Designing a nanobody against a plasmid maintenance system killer protein

The target is a plasmid maintenance system killer protein from Alphaproteobacteria, possibly a single domain of it. The site lies mainly on the helices near its N terminus, together with loop and strand residues close to its C terminus.

Target sequence: MREFQSFDRQGWKRLEILDAAMSLADLAGLPSNRLEALKGDRAGQYSVRINQQWRICFEWAASARGPSHVEIVDYH

Starting nanobody: QVQLVESGGGLVQAGGSLRLSCAASGYTFDLPRMGWFRQAPGKEREGVAAMFNRIGYALYADSVKGRFTISRDKGKNTVYLQMDSLKPEDTATYYCAAATSPHPPDYFDQWGQGTQVTVSS

Structure prediction before any mutation:
Amino acid sequence: MREFQSFDRQGWKRLEILDAAMSLADLAGLPSNRLEALKGDRAGQYSVRINQQWRICFEWAASARGPSHVEIVDYH
Amino acid sequence: QVQLVESGGGLVQAGGSLRLSCAASGYTFDLPRMGWFRQAPGKEREGVAAMFNRIGYALYADSVKGRFTISRDKGKNTVYLQMDSLKPEDTATYYCAAATSPHPPDYFDQWGQGTQVTVSS
Repeated sequence: MREFQSFDRQGWKRLEILDAAMSLADLAGLPSNRLEALKGDRAGQYSVRINQQWRICFEWAASARGPSHVEIVDYH
Repeated sequence: QVQLVESGGGLVQAGGSLRLSCAASGYTFDLPRMGWFRQAPGKEREGVAAMFNRIGYALYADSVKGRFTISRDKGKNTVYLQMDSLKPEDTATYYCAAATSPHPPDYFDQWGQGTQVTVSS
């Protein structure tokens, strides 16, 4: 399957991992995710790492069955 | 067995719009991913847009960003492709595709028969 031009295999893989997760614990259990609870202007969100530059940020309420408000963020 | 049925293709003038629809049948749970691919004569098939259905995240090819929008009916295994500002280079057979498993991240194992989109100048 061909990658979309602006999005590489690492991004597809991390989106699939996020999409498949049933809990924050699932995400934390994979060290390459580098799961973080965010602070400041993104307080209440979490991130998982795609690579050194890009992260996926999302919300996950305690009673929610999955992540919401998912976005890919340039995080230098 | 999953079946994908596309509709909405046709002939349109450059600058025009079309909306493609794809309904999946034969699957009782939400499909992990659905998307749109296209192939013009003499070219390789390329991805156009994809949706991660559970998280609601959409991806687009650079050539269509800002012009095409993928959307879905939550809970119905149906996706749409709104194509605006169409150009002659968008002329192709458009295929709906779906993944029945989340496992390979960029793999689609189910394919529709395709619908023709022709953009005239």

Every structure and verdict here comes from calculation, with no affinity measured. Residues are numbered sequentially along each chain, rather than by an antibody scheme. Each round changes the binder and compares the result with the reference, the best design up to that point.

Round 1. What does Leu59→Pro do in the binder's CDR2? Prediction: the change is neutral, and the starting design remains the reference. Leucine rests against the target's Phe7, Trp12 and Leu15. Proline keeps Phe7 and Trp12 but gives up Leu15, and the binder's Asp62 loses its hydrogen bond to the target's Ser6. A compact nonpolar ring apparently covers enough of this hydrophobic patch.

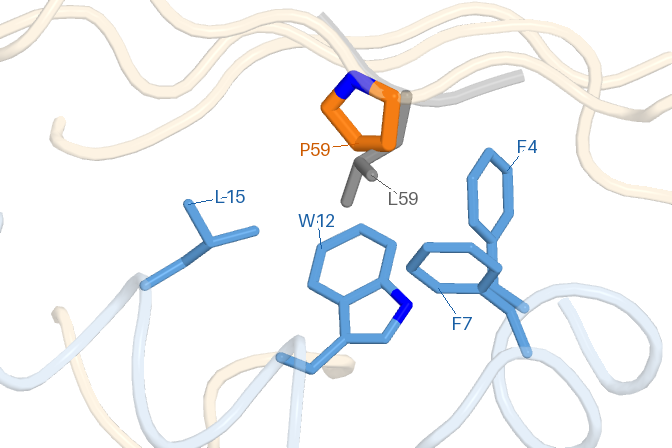
Leu59→Pro beside the target's Phe4, Phe7, Trp12 and Leu15, with the old side chain gray, the new one orange and target residues blue. The close-ups each come from a single predicted structure, whose polar contacts are dashed; the text goes by what most predictions agree on, which may be fewer bonds.

Round 2. How does Phe52→His, also in CDR2, fare? Prediction: computed binding goes down sharply, and the change is dropped. Phenylalanine lies against the target's Trp12, Leu15, Glu16 and Asp19. With histidine, the calculation finds no reliable placement for the binder, so there are no new contacts to read. A smaller, more polar ring is probably a poor partner for the greasy Trp12 and Leu15.

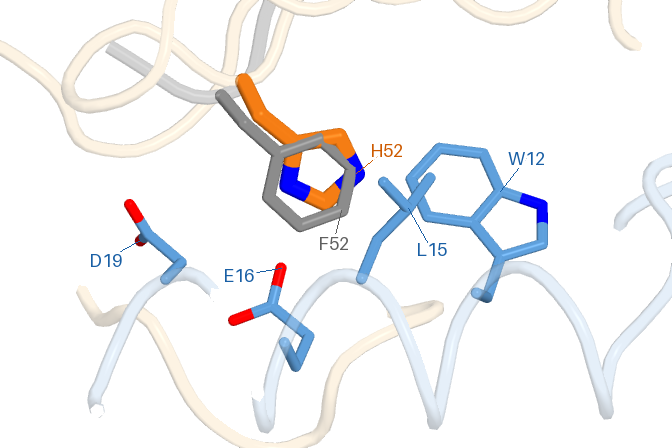
Phe52→His with the target's Trp12, Leu15, Glu16 and Asp19.

Round 3. What follows from Arg54→His in the same loop? Prediction: the two designs are about level by the score, so arginine stays. Arginine hydrogen-bonds to the target backbone at Asp19, Ala21 and Arg65. The shorter histidine bonds only with Asp19, using its own backbone as well. This suggests that the bond near Asp19 is sufficient and the longer reach optional.

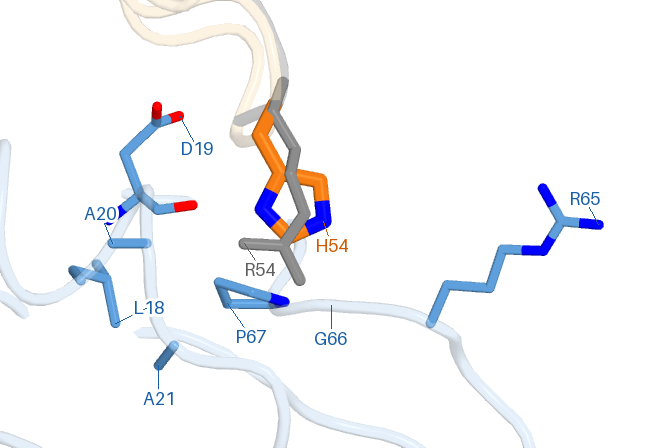
Arg54→His near the target's Asp19, Ala21 and Arg65.

Round 4. What comes of reversing a charge in CDR3 with Asp106→Arg? Prediction: the variant is superior by the score and becomes the reference. Aspartate makes a salt bridge to the target's Arg9 and lies against Met1 and Trp12, whereas arginine only grazes Glu16. The binder's Ala50 also leaves the target's Phe4, and its Asp62 leaves Ser6. These contacts do not account for the gain, though a positive charge may suit the acidic neighborhood of Glu16.

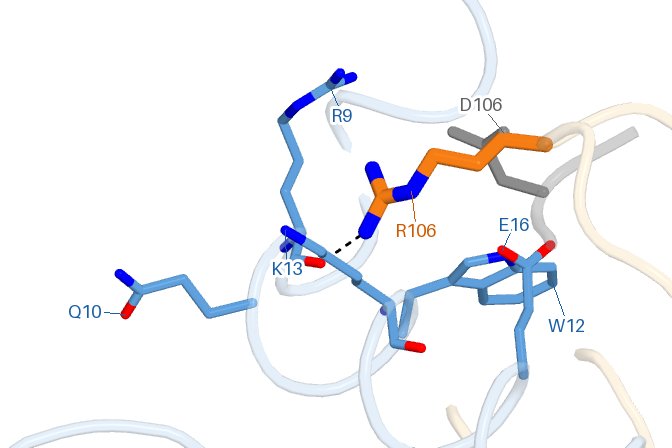
Asp106→Arg near the target's Arg9, Trp12 and Glu16, with the old binder superimposed on the new pose.

Round 5. How does Arg106→Ile compare? Prediction: affinity is expected to be lower, and arginine is kept. Isoleucine actually engages the target's Glu16 more closely than arginine does, packing against it and adding a backbone hydrogen bond. More contact therefore need not mean a better design. The lost positive charge or length may matter more than the new packing.

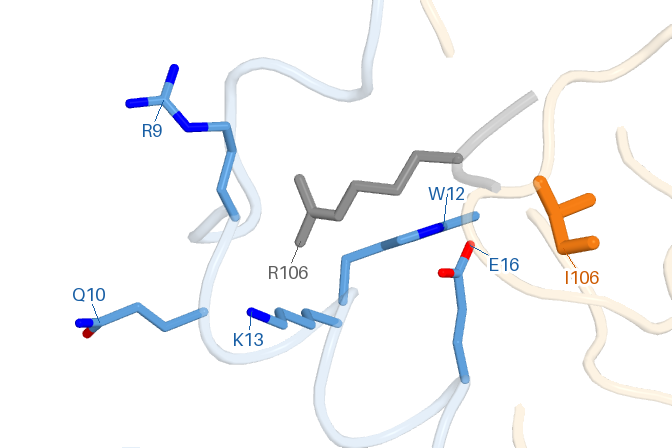
Arg106→Ile with the target's Arg9, Trp12, Lys13 and Glu16.

Round 6. What happens when Ala50→Gly and Phe52→Tyr in CDR2 come together with Pro104→Ser in CDR3? Prediction: the set is strongly disfavored by the calculation and is discarded. The pose shifts. Ala50 sits against the target's Trp12, while glycine only brushes Met1 and Phe4. Tyr52 gains Met1 and a hydrogen bond to Glu16 but loses Trp12, and serine gives up Pro104's packing on Glu16. The binder's Phe108 also leaves Trp12, and its Leu59 trades Leu15 for Met1. Uncovering Trp12 is a plausible cause, but no single change can be blamed.

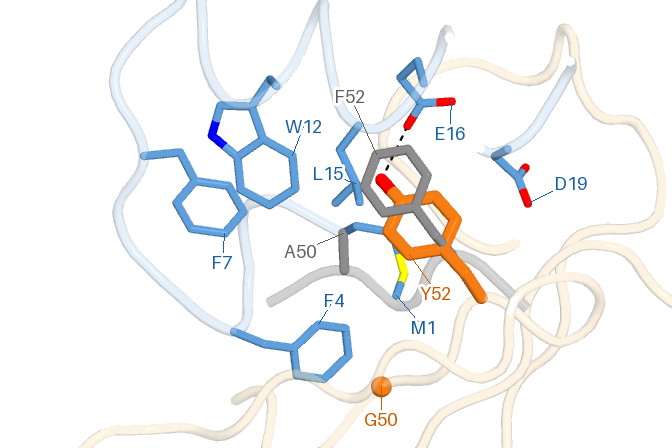
Phe52→Tyr and Ala50→Gly among the target's Met1, Phe4, Trp12, Leu15, Glu16 and Asp19.

Round 7. What is the effect of Arg106→Lys? Prediction: computed binding holds about steady, and the reference is unchanged. Arginine skims the target's Glu16, and lysine makes no lasting contact at all. Since lysine matches arginine while aspartate and isoleucine fall short, a long, positive side chain seems to count for more here than any particular contact.

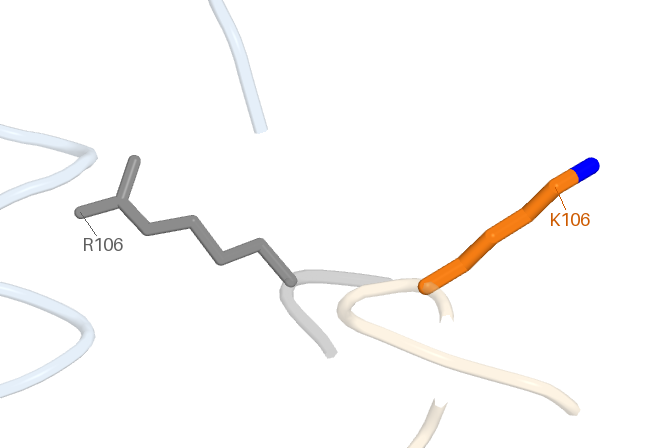
Arg106→Lys, with the old binder superimposed on the new pose and no target residue near enough to draw.

Round 8. Back in CDR2, what does the isomer swap Ile55→Leu do? Prediction: the change is beneficial, and this design becomes the reference. Isoleucine nestles against the target's Leu18, Asp19, Pro67 and Val70. Leucine retains all of these and also reaches Leu15. Branching one carbon farther from the backbone may let it fit this largely nonpolar pocket better.

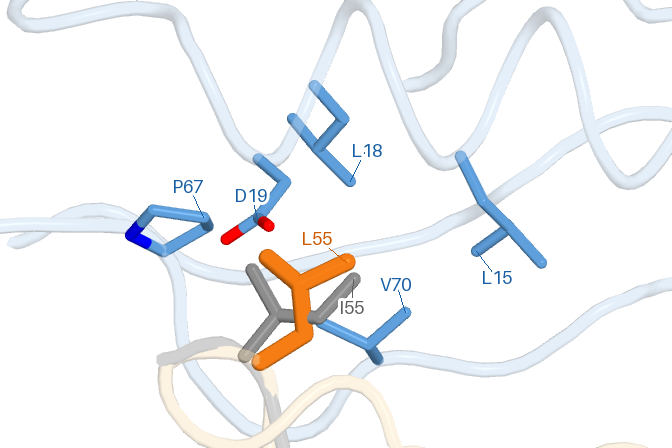
Ile55→Leu with the target's Leu15, Leu18, Asp19, Pro67 and Val70.

Round 9. What about Leu55→Lys at the same position? Prediction: the variant is far inferior by the score, so leucine stays. The packing of leucine against the target's Leu15, Leu18, Asp19, Pro67 and Val70 gives way to a complex that cannot be modelled with confidence. Although Asp19 offers an opposite charge, placing an ammonium group among the nonpolar residues probably costs too much in lost hydration.

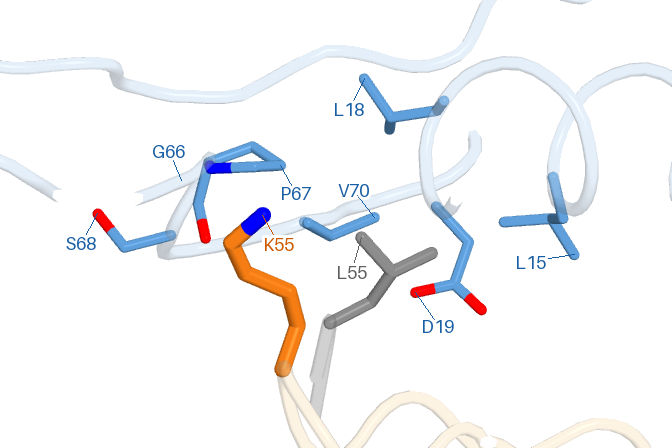
Leu55→Lys near the target's Leu15, Leu18, Asp19, Pro67 and Val70, with the variant superimposed on the earlier pose.

Round 10. Next door, how does Arg54→Pro turn out? Prediction: computed binding falls steeply, and the change is set aside. Arginine bonds to the target backbone at Asp19, Ala21 and Arg65, while the proline variant yields no dependable pose. Histidine is tolerated here, so losing arginine is unlikely to be the whole story. Proline cannot donate a hydrogen bond, and its restricted backbone may distort the CDR2 turn.

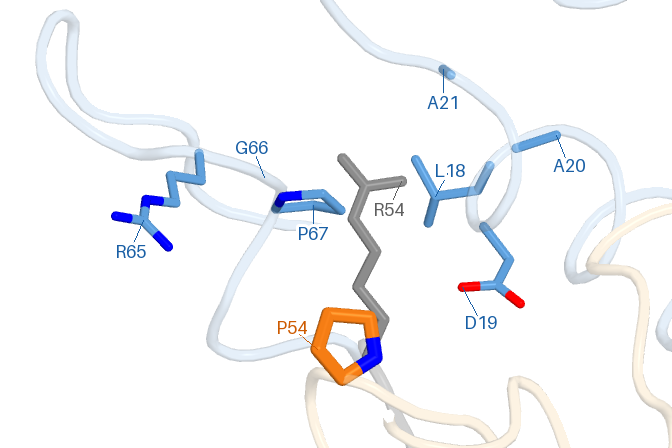
Arg54→Pro near the target's Asp19, Ala21 and Arg65, with the variant superimposed on the earlier pose.

Round 11. What does removing a side chain with Leu59→Gly do? Prediction: it is deleterious and is not kept. Leucine covers the target's Phe7, Trp12 and Leu15, while glycine makes only glancing contact with Phe4 and Ser6. In the binder's framework, Phe37 loses its packing on the target's Glu3, and Gly47 loses hydrogen bonds to Glu3 and Ser6. Taken with the neutral proline, this suggests that position 59 needs some nonpolar bulk.

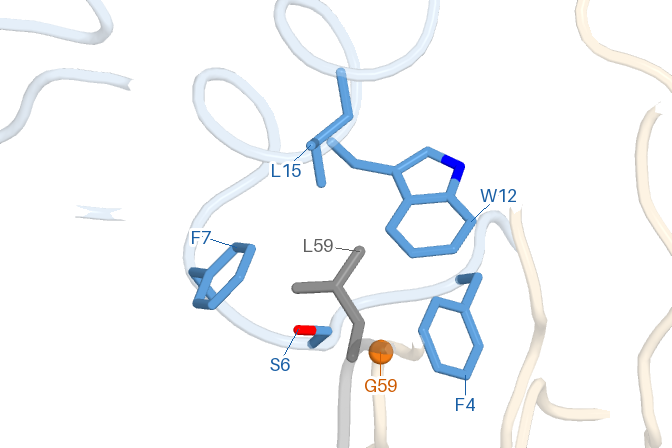
Leu59→Gly with the target's Phe4, Ser6, Phe7, Trp12 and Leu15.

Round 12. And what of the same removal in CDR3, Arg106→Gly? Prediction: modelled affinity is lower, and arginine remains. In the present reference, arginine lightly touches the target's Met1, Phe4, Trp12 and Glu16. Glycine retains just a faint contact with Trp12, and the binder's Gly47 loses its hydrogen bond to the target's Ser6. The result again fits a preference for length and positive charge, though a looser loop could contribute.

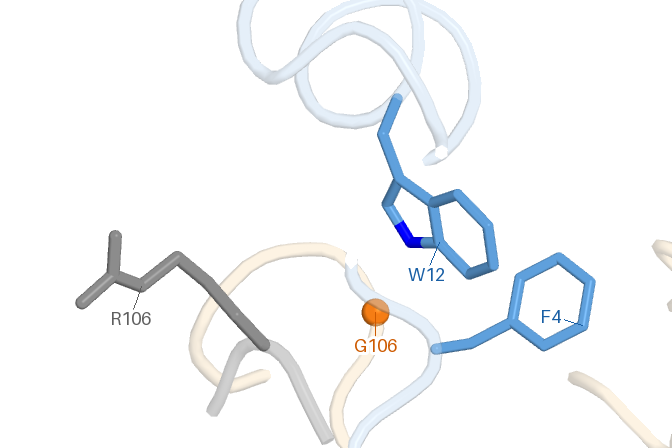
Arg106→Gly beside the target's Phe4 and Trp12, with the old binder superimposed on the new pose.

Round 13. Where does Tyr57→Ser in CDR2 leave the design? Prediction: the calculation shows no real preference, and tyrosine stays. Its ring lies across the target's Leu15, Val70, Glu71 and Ile72, whereas serine scarcely reaches Leu15 and Val70. The binder's Arg33 loses a salt bridge to the target's Asp19, but its Arg106 settles against Phe4 and Trp12 and gains a backbone hydrogen bond to Glu16. Either the ring contributes little or those gains offset its loss.

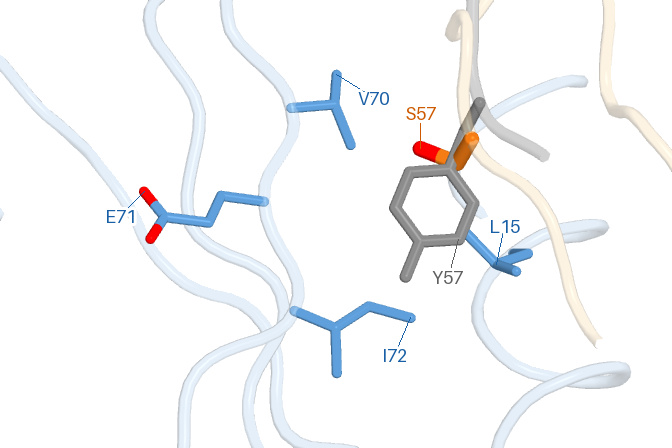
Tyr57→Ser with the target's Leu15, Val70, Glu71 and Ile72.

Round 14. How do Leu55→Ile, Pro104→Ala and Arg106→Gly fare together? Prediction: the combination is inferior by the score, and none of it is kept. Ile55 loses the target's Leu15 while gaining a backbone hydrogen bond to Asp19. Ala104 grazes Glu16 just as proline does, and Gly106 exchanges arginine's light contacts for a backbone hydrogen bond to Glu16. The binder's Arg33, Gly47 and Tyr107 lose interactions with the target's Asp19, Glu3 and Met1, respectively. Ile55 and Gly106 each rank lower in single comparisons, so they could explain the drop, leaving the effect of alanine unknown.

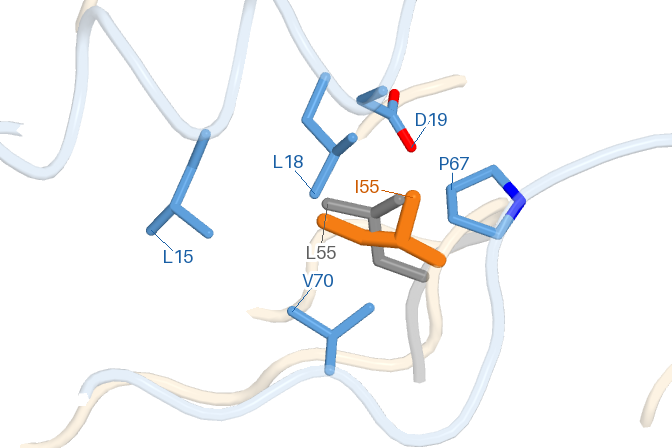
Leu55→Ile with the target's Leu15, Leu18, Asp19, Pro67 and Val70.

Round 15. What results from Tyr57→Phe in CDR2 along with Pro102→Thr and Pro105→Glu in CDR3? Prediction: the trio is favored by the calculation, and all three enter the reference. Phe57 keeps tyrosine's contacts with the target's Leu15, Val70, Glu71 and Ile72. Thr102 stays at the fringe, near Asp19 and Ala20, and no longer brushes Glu16. Glu105 makes a backbone hydrogen bond to Glu16 where proline has no steady contact. The binder's Arg106 gains packing on the target's Phe4 and Trp12 and a backbone bond to Glu16, though its Leu55 slips off Leu15. Replacing prolines frees backbone NH groups and may let CDR3 settle closer, but the credit cannot be divided.

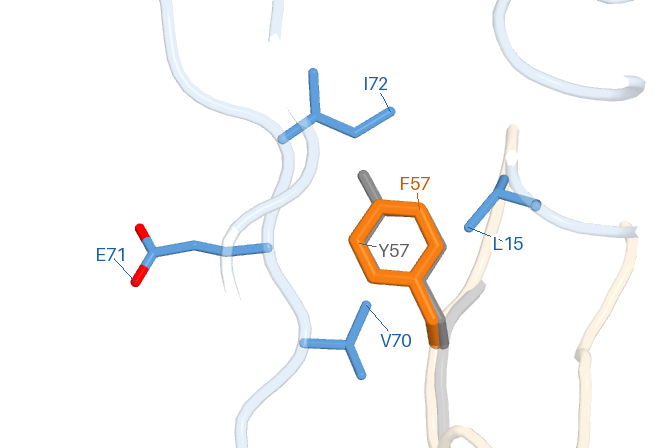
Tyr57→Phe with the target's Leu15, Val70, Glu71 and Ile72.

Round 16. What does Phe108→Leu do in CDR3? Prediction: computed binding goes down, so phenylalanine is retained. Its ring meets both Phe4 and Trp12 of the target, while leucine holds only Phe4. The binder's Leu59 also loses the target's Leu15, and its Arg106 loses Phe4 while moving away from the like-charged Arg9. Its Trp111 gains a contact with the target's Glu3. A broad, flat ring seems better able to span the aromatic pair.

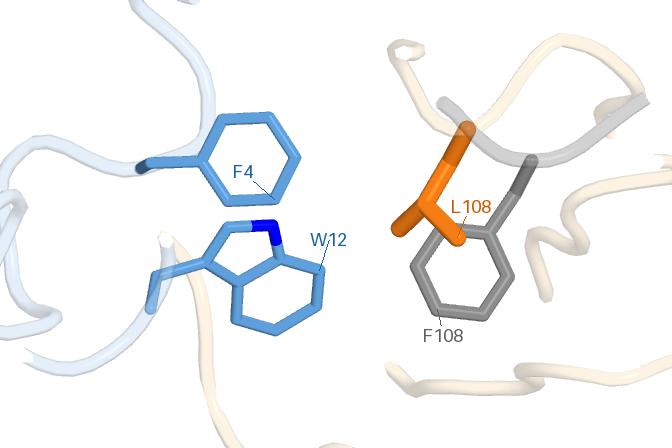
Phe108→Leu beside the target's Phe4 and Trp12.

Round 17. What happens with Pro32→Asn in CDR1? Prediction: the change is strongly deleterious and is dropped. Both residues only skim the target's Asp19, so direct contact does not explain the result. The binder's Arg33 switches its salt bridge from the target's Asp19 to Glu16. Its Gly47 and Arg106 lose interactions with the target's Ser6 and Phe4, respectively, while its Ala50 picks up Phe4 and its Asp62 picks up Ser6. Proline may be holding CDR1 in a shape that positions Arg33.

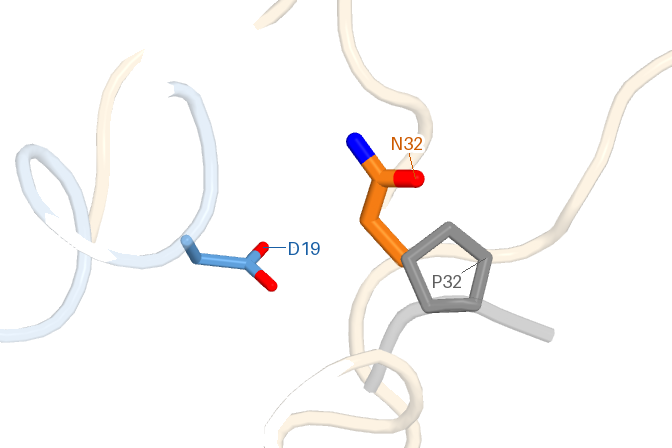
Pro32→Asn next to the target's Asp19.

The best design overall comes from round 15 and carries Ile55→Leu, Tyr57→Phe, Pro102→Thr, Pro105→Glu and Asp106→Arg. It is far superior to the start by the score, and its predicted interface is moderately confident.

Final nanobody: QVQLVESGGGLVQAGGSLRLSCAASGYTFDLPRMGWFRQAPGKEREGVAAMFNRLGFALYADSVKGRFTISRDKGKNTVYLQMDSLKPEDTATYYCAAATSTHPERYFDQWGQGTQVTVSS

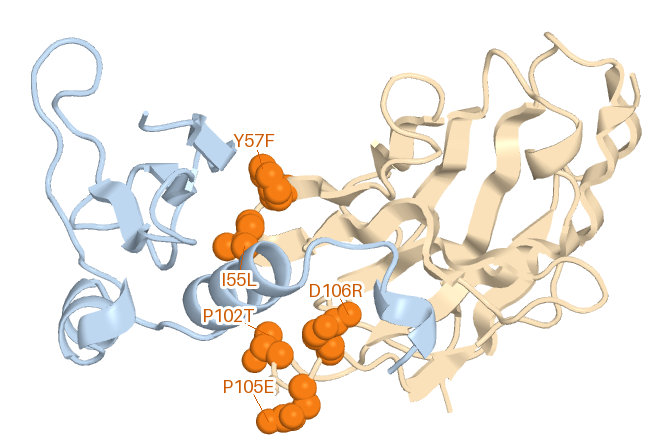
The whole final complex, with the target pale blue, the binder pale orange and the side chains that differ from the start as orange spheres.

What does this target want from a binder? The predictions favor nonpolar cover for its Phe4, Phe7, Trp12 and Leu15, supplied by binder phenylalanines at 52 and 108 and a side chain such as leucine at 59. They favor leucine at 55, in the pocket by the target's Leu18, Pro67 and Val70. Binder position 54 does well with a hydrogen-bond donor, arginine or histidine, and 106 with a long, positive side chain. Position 57 appears forgiving, and Phe57, Thr102 and Glu105 are supported only as a group. In the final model, the binder's Arg33 pairs with the target's Asp19, and framework residues Glu44 and Arg45 pair with the target's Arg2 and Glu3, though none is tested by a change of its own.

The calculations argue against histidine at 52, lysine at 55, proline at 54, glycine at 59, leucine at 108, and aspartate, isoleucine or glycine at 106. They also favor keeping the binder's Pro32, which hardly meets the target yet is predicted to be costly to replace with asparagine.